Biochemist: The target is Odorant-binding protein 76a, isoform A, from Sophophora.

Target sequence: MNQWVIAIILQAMGLLLRDPVSAMTMDQFTTSLDTLRAGCAPKFKIEPATLDRLRMGDFSQEATQDVMCYAKCICLMVGTVNKKGDFNAAKAIAQLPHLVPAELLDVSTRAINACKDEYKNYKDSCEKVYKTAKCVGANGEGKLMFP

Starting minibinder: NRIEEQFEAAEKFQAGILEVAFNLETMPREEIDRRLEELDEVLERIDETLEEIEEELEHHHHDDDDEERFEEVEQIFMGLRIAFYRLANYVELQ

In silico complex, binder last:
């Protein structure tokens, strides 16, 4: 029996059991970012330093296709994009109380609204998602983190 | 109603994920791939349905209980989607 796989699935289902009325702590937020990253990063060839920069909201370096498809993998998991990479801003905003601490709700909402149409400038589904994440990061006032 | 139907869909989707996860070592690879593809198709239809319900709630008067129940089921599917993709990605790397 592969206990590692079962533990990963149970850990992800633990996010399901979180009480949405309780304020998410910064530790819970950091844990959720790590859980999302672990679900996607092994599929792609991405330097650890690049992942560190993305976590800090630094999208300044030119992204490889692997980095862009990593971003799509994250957003597919959360459900804010479809398989074509089209961003659903209303859904992203509705999910924010479950994804970020309360102190990040206002800035996250503003950043998402500012970037809701960014995906429409691109054809490649991975690029659509990556460029949306980059736009959100640039509008995050230095406060937003990416998994 | 459509929102309560999604709670039943969540239970079935979860059961499908767990059936594959608990039997990874004994189930033939072809059956694992088939079941994951079926779950992927189910999830796509569920996501489309949730989007339709969300649009209905934004454009029509609904009571506050409907909005609260919809938020609950979306949270459940967020967790199940993460579990499904982690399982599918693990199988792909094998």
């Amino acid at each position: 029996m592969n206990q590692w796989v079962i533990a990963i699935i149970l850990q992800a289902m633990g996010l399901l059991l979180r009480d949405p009325v309780s304020a998410m702590t910064m530790d819970q937020f950091t844990t959720s970012l790590d859980t999302l990253r672990a679900g996607c990063a092994p599929k792609f060839k991405i330097e650890p330093a690049t992942l560190d920069r993305l976590r800090m909201g630094d999208f300044s370096q030119e992204a490889t296709q692997d980095v862009m498809c990593y971003a799509k993998c994250i957003c597919l998991m959360v459900g804010t994009v479809n398989k074509k990479g089209d961003f659903n801003a209303a859904k992203a905003i509705a999910q924010l109380p479950h994804l970020v601490p309360a102190e990040l709700l206002d800035v996250s909402t503003r950043a998402i609204n500012a970037c809701k149409d960014e995906y429409k400038n691109y054809k490649d589904s991975c690029e659509k998602v990556y460029k949306t994440a980059k736009c959100v990061g640039a509008n995050g006032e230095g406060k937003l983190m990416f998994p | 109603n459509r929102i309560e139907e999604q709670f039943e869909a969540a239970e079935k989707f979860q059961a499908g994920i767990l059936e594959v996860a608990f039997n990874l070592e004994t189930m033939p690879r072809e059956e694992i791939d088939r079941r994951l593809e079926e779950l992927d198709e189910v999830l796509e239809r569920i996501d489309e349905t949730l989007e339709e319900i969300e649009e209905e709630l934004e454009h029509h008067h609904h009571d506050d209980d409907d909005e609260e129940r919809f938020e609950e089921v979306e949270q459940i599917f967020m967790g199940l989607r993460i579990a499904f993709y982690r399982l599918a990605n693990y199988v792909e790397l094998q």

Structural biologist: The structures are predictions, and each verdict on binding is computed from them rather than measured.

Biochemist: What does R86A do?

Structural biologist: The modelled interaction gets stronger. Arg86, in the binder's third helix, lies against target Ile8 and Gly39, whereas alanine only grazes Val5, Ile8 and Met77. Removing a bulky charge from these greasy surroundings probably helps. This mutant becomes the working design.

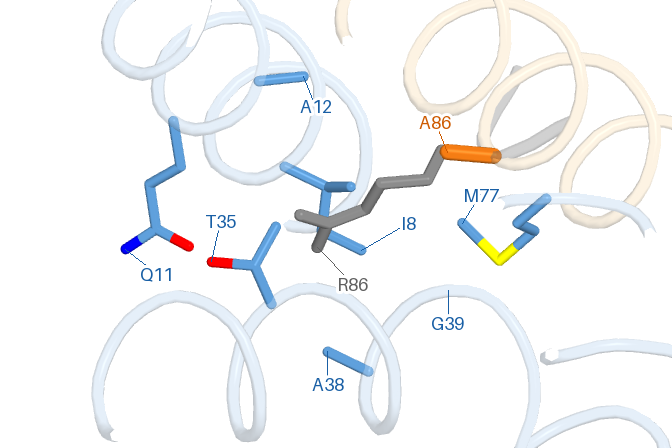
R86A, with the old side chain gray, the new one orange and target residues, including Ile8, Gly39 and Met77, blue. Throughout, dashed lines are the polar contacts of just the one model drawn; some don't hold up in repeat predictions, and the text doesn't count them.

Biochemist: And N89Y, a turn farther along?

Structural biologist: It is predicted to destabilize the complex severely. Binder Asn89 hydrogen-bonds to target Lys43 and the backbone of Gly39. A large ring may not fit there, though this mutant cannot be placed reliably. Asparagine stays.

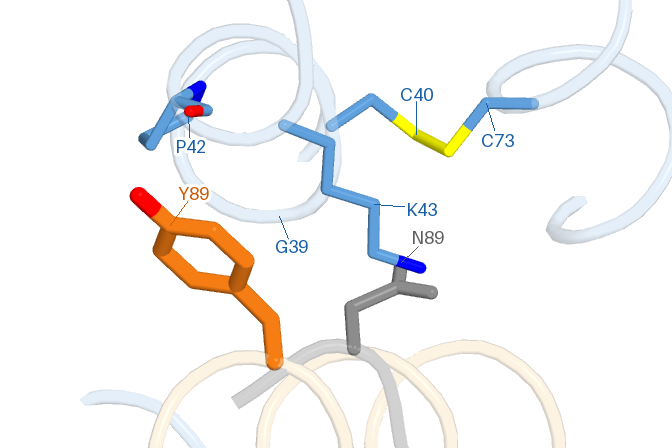
N89Y near target Gly39, Pro42 and Lys43.

Biochemist: How about E54R, in the second helix?

Structural biologist: That strengthens the modelled interaction and joins the working design. Glutamate hardly reaches target Ala94, while arginine rests against it, plausibly thanks to its longer side chain.

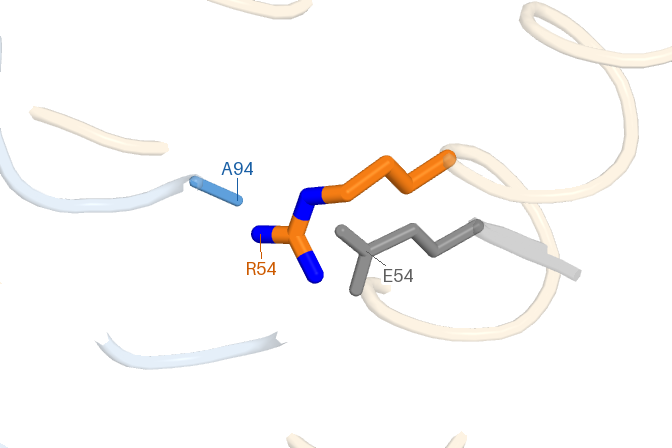
E54R beside target Ala94.

Biochemist: What happens with the loop swap E25H?

Structural biologist: Predicted binding is essentially unchanged, so glutamate stays. Histidine still touches target Asn2 but loses the hydrogen bond to it. Elsewhere, binder Asp47 and Glu51 gain polar contacts with target Lys91 and Asn88, without net benefit.

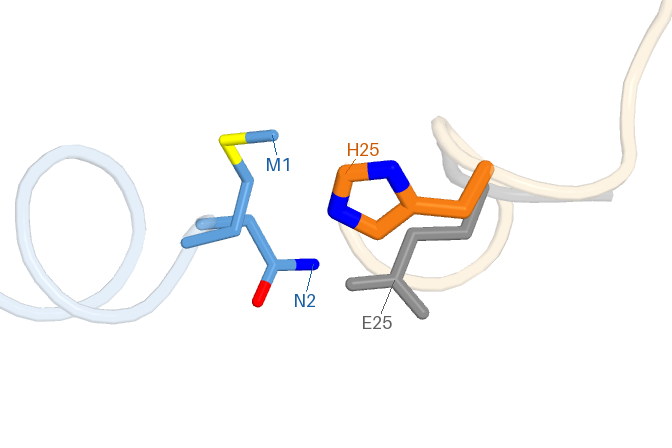
E25H near target Met1 and Asn2.

Biochemist: And reversing a second-helix charge with D47K?

Structural biologist: The modelled interaction gets much weaker. Binder Asp47 sits just within reach of target Lys91, and lysine finds no lasting partner. Repulsion between the positive charges is a likely cause, so even a marginal contact may matter. Aspartate remains.

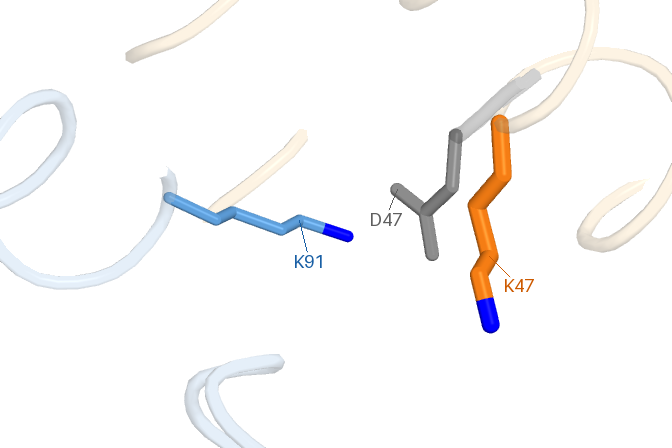
D47K beside target Lys91.

Biochemist: Back at position 89, how does N89V fare?

Structural biologist: The complex is predicted to be less stable, and the swap is dropped. Valine still leans on target Lys43 but cannot make asparagine's hydrogen bonds to Lys43 and Gly39. Together with the tyrosine mutant, this suggests a need for a compact polar group.

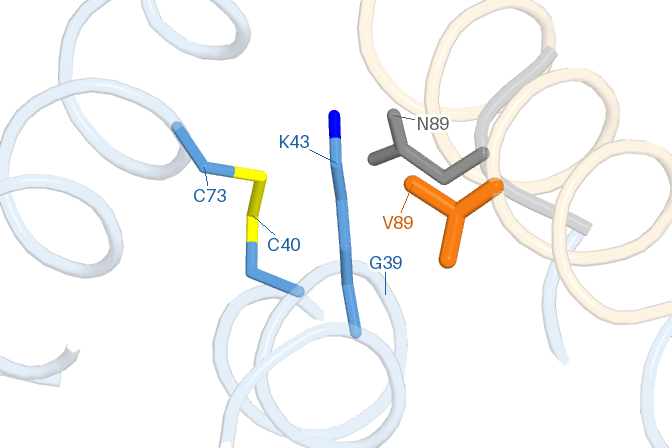
N89V near target Gly39, Cys40 and Lys43.

Biochemist: What about A86I?

Structural biologist: Isoleucine is predicted to stabilize the complex and is carried forward. Where alanine rests on target Ile8, it also reaches Ile9 and Met77. So this site apparently welcomes bulk when it is nonpolar, and arginine's trouble may be its charge or shape.

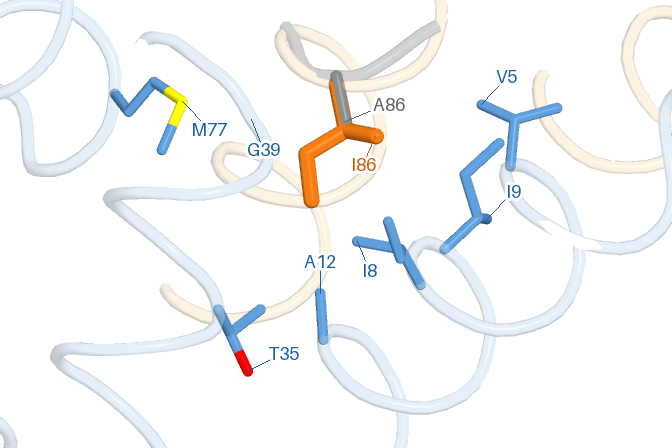
A86I among target residues including Ile8, Ile9 and Met77.

Biochemist: And next door, Y85R?

Structural biologist: That greatly weakens the modelled interaction, so tyrosine stays. Binder Tyr85 lies against target Leu76 and Met77. The mutant's position is too uncertain to read contacts from, but a charged group probably suits that hydrophobic patch poorly.

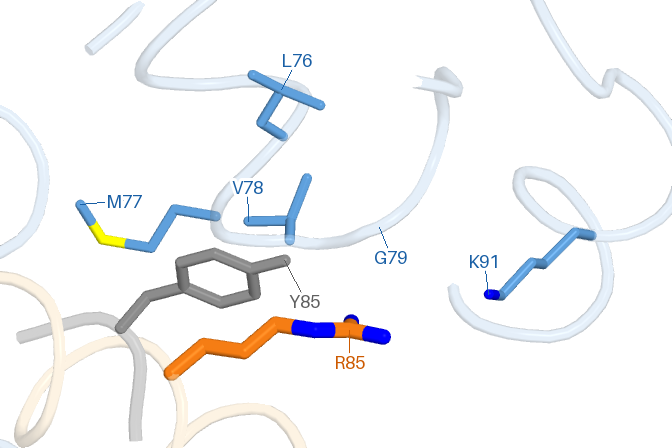
Y85R near target Leu76, Met77 and Lys91.

Biochemist: What does M78I do, earlier in that helix?

Structural biologist: The modelled interaction gets stronger, and the working design takes the swap. Both side chains contact target Gln95 and His98, but isoleucine trades Leu99 for Leu16. Binder Gln75 also gains a hydrogen bond to target His98. The stiffer, branched side chain may fit more snugly.

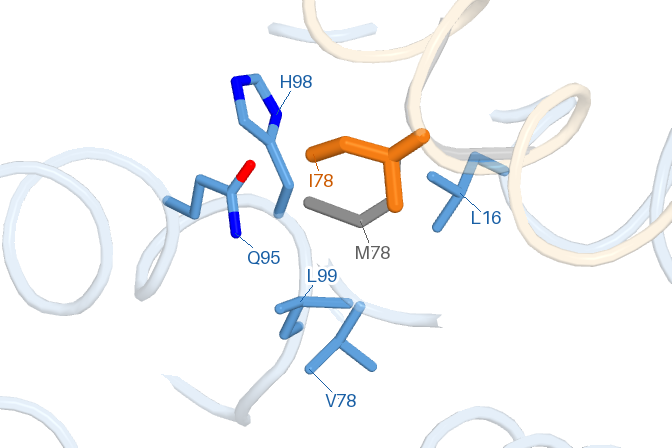
M78I among target Leu16, Gln95, His98 and Leu99.

Biochemist: How does E71N compare?

Structural biologist: Predicted stability holds about level. Glu71, in the binder's third helix, hydrogen-bonds to target His98, which the shorter asparagine only brushes. That bond seems dispensable, perhaps because other binder residues also hold the histidine. Glutamate is retained.

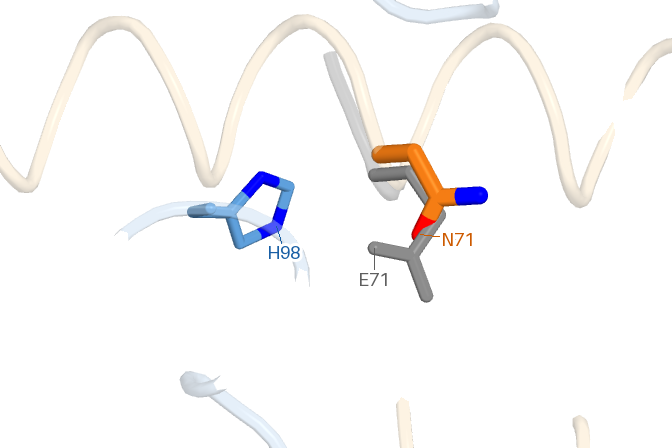
E71N beside target His98.

Biochemist: And E92W, near that helix's end?

Structural biologist: A large destabilization is predicted, so it is set aside. Binder Glu92 forms a salt bridge with target Lys43, while tryptophan makes no persistent contact. Binder Asp47 and Glu74 also lose hold of target Lys91 and His98, so the damage may extend beyond one charge pair.

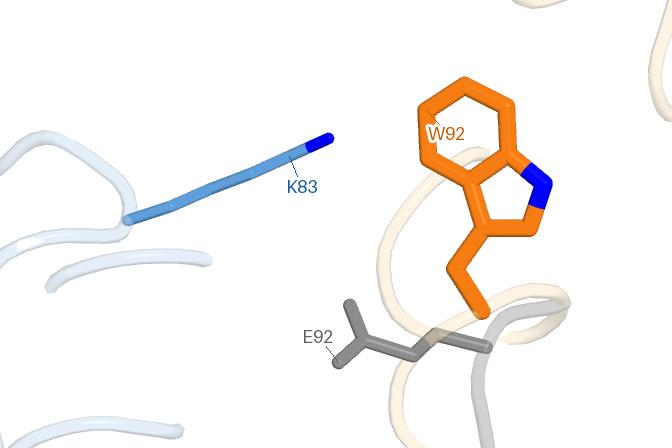
E92W with target Lys83, the old binder laid onto the new pose.

Biochemist: What about A21E, in the first helix?

Structural biologist: It makes little difference to predicted binding, and alanine stays. Glutamate lies against target Ile6 and Ile9, which alanine scarcely reaches. Meanwhile, binder Gln75 and Tyr90 lose hydrogen bonds to target His98 and Asn2, possibly cancelling any gain.

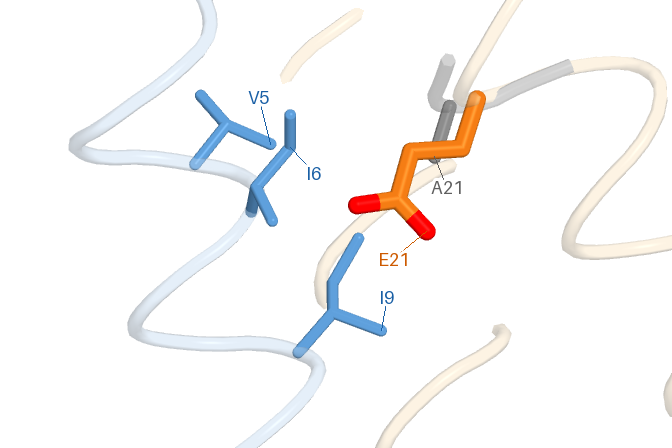
A21E near target Val5, Ile6 and Ile9.

Biochemist: How does the Y85L mutant fare?

Structural biologist: Its modelled interaction is far weaker, and no dependable arrangement emerges. Leucine is hydrophobic yet does not replace tyrosine against target Leu76 and Met77, so charge alone cannot explain both mutants here. The broad aromatic ring probably matters, and it stays.

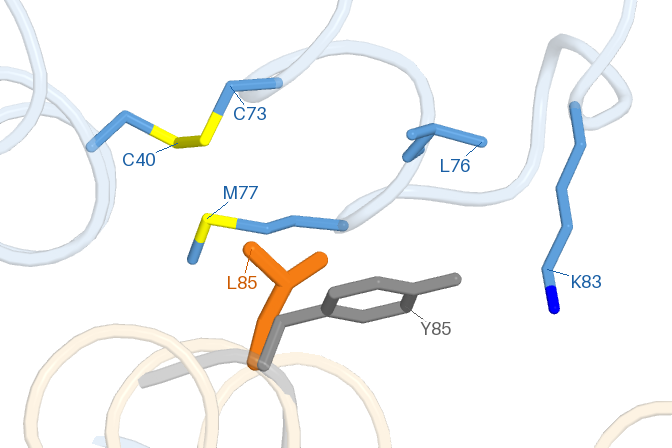
Y85L laid onto the earlier design's pose, near target Leu76, Met77 and Lys83.

Biochemist: And R54D?

Structural biologist: That is predicted to destabilize the complex, so arginine remains. Aspartate, like the original glutamate, makes only glancing contact with target Ala94. Both are acidic and shorter than arginine, so reach and charge cannot be separated as explanations.

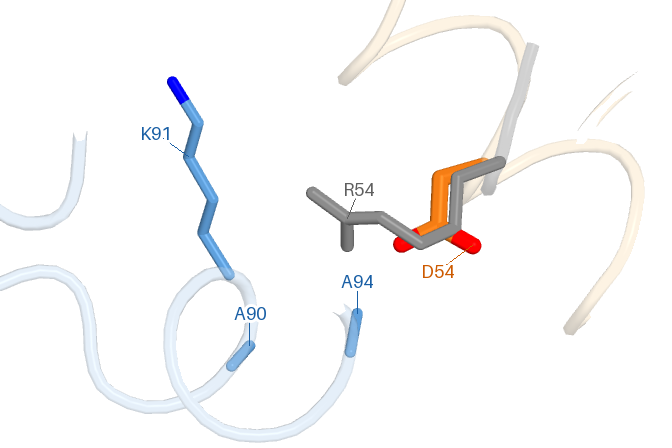
R54D near target Ala90, Lys91 and Ala94.

Biochemist: What does E72D do, in the third helix?

Structural biologist: The modelled interaction is much the same. Binder Glu72 rests on target Pro20, and the shorter aspartate loses that contact, which apparently contributes little. The working design keeps glutamate.

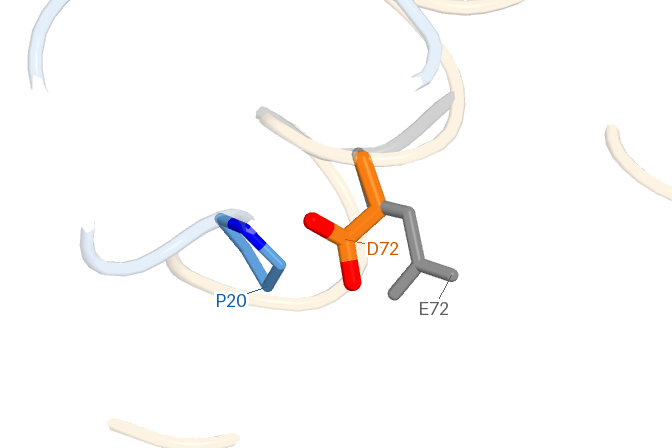
E72D beside target Pro20.

Biochemist: And E25P, in the loop?

Structural biologist: Predicted stability hardly moves, and the swap is left out. Glutamate now only skims target Met1 and Asn2, and proline skims Asn2. As with histidine, this peripheral position seems tolerant.

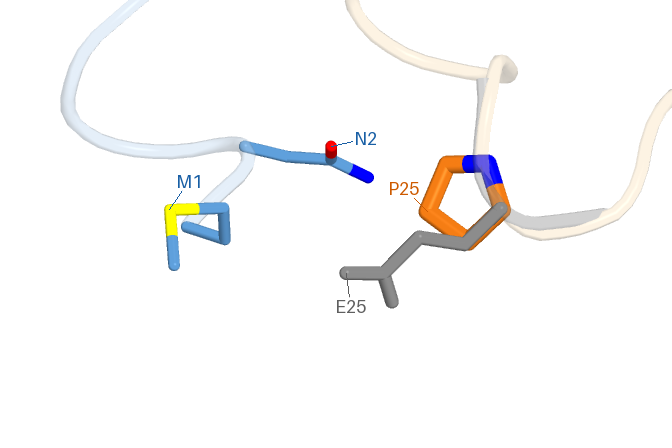
E25P near target Met1 and Asn2.

Biochemist: Which design comes out best overall?

Structural biologist: The one carrying E54R+M78I+R86I relative to the start. Its modelled interaction is far stronger, and its interface is confidently predicted.

Its sequence: NRIEEQFEAAEKFQAGILEVAFNLETMPREEIDRRLEELDEVLERIDETLEEIREELEHHHHDDDDEERFEEVEQIFIGLRIAFYILANYVELQ

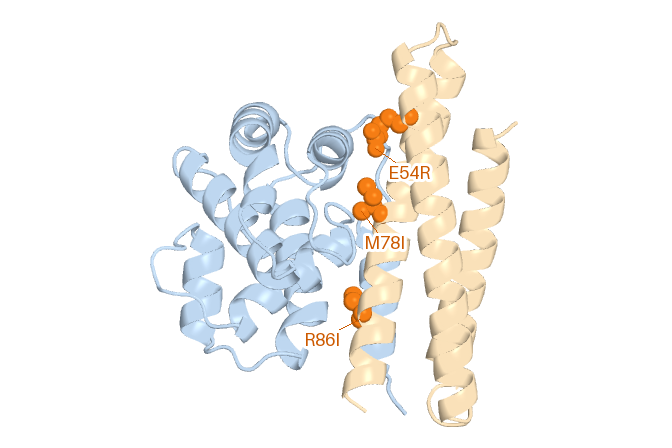
The whole final complex, with the target pale blue, the binder pale orange and the side chains from E54R+M78I+R86I as orange spheres.

Biochemist: So what does this target want from a binder?

Structural biologist: The predictions favor a hydrophobic face on the binder's third helix. Branched Ile78 meets target Leu16, Gln95 and His98, Ile86 meets Ile8, Ile9 and Met77, and aromatic Tyr85 covers Leu76 and Met77. Binder Ile82 and Leu87 extend that face, though no swap tests them.

Around it, they favor matched polar partners: binder Asn89 hydrogen-bonding to target Gly39 and Lys43, and acidic Glu92 and Asp47 pairing with target Lys43 and Lys91. At binder position 54, arginine reaching target Ala94 is preferred to either acid. Binder positions 21, 25, 71 and 72 tolerate the swaps tried, so gaining or losing a contact need not change predicted binding.

The models argue against arginine at 86, losing the ring at 85, replacing the small amide at 89, and giving up the acids at 47 and 92 that face the target's lysines.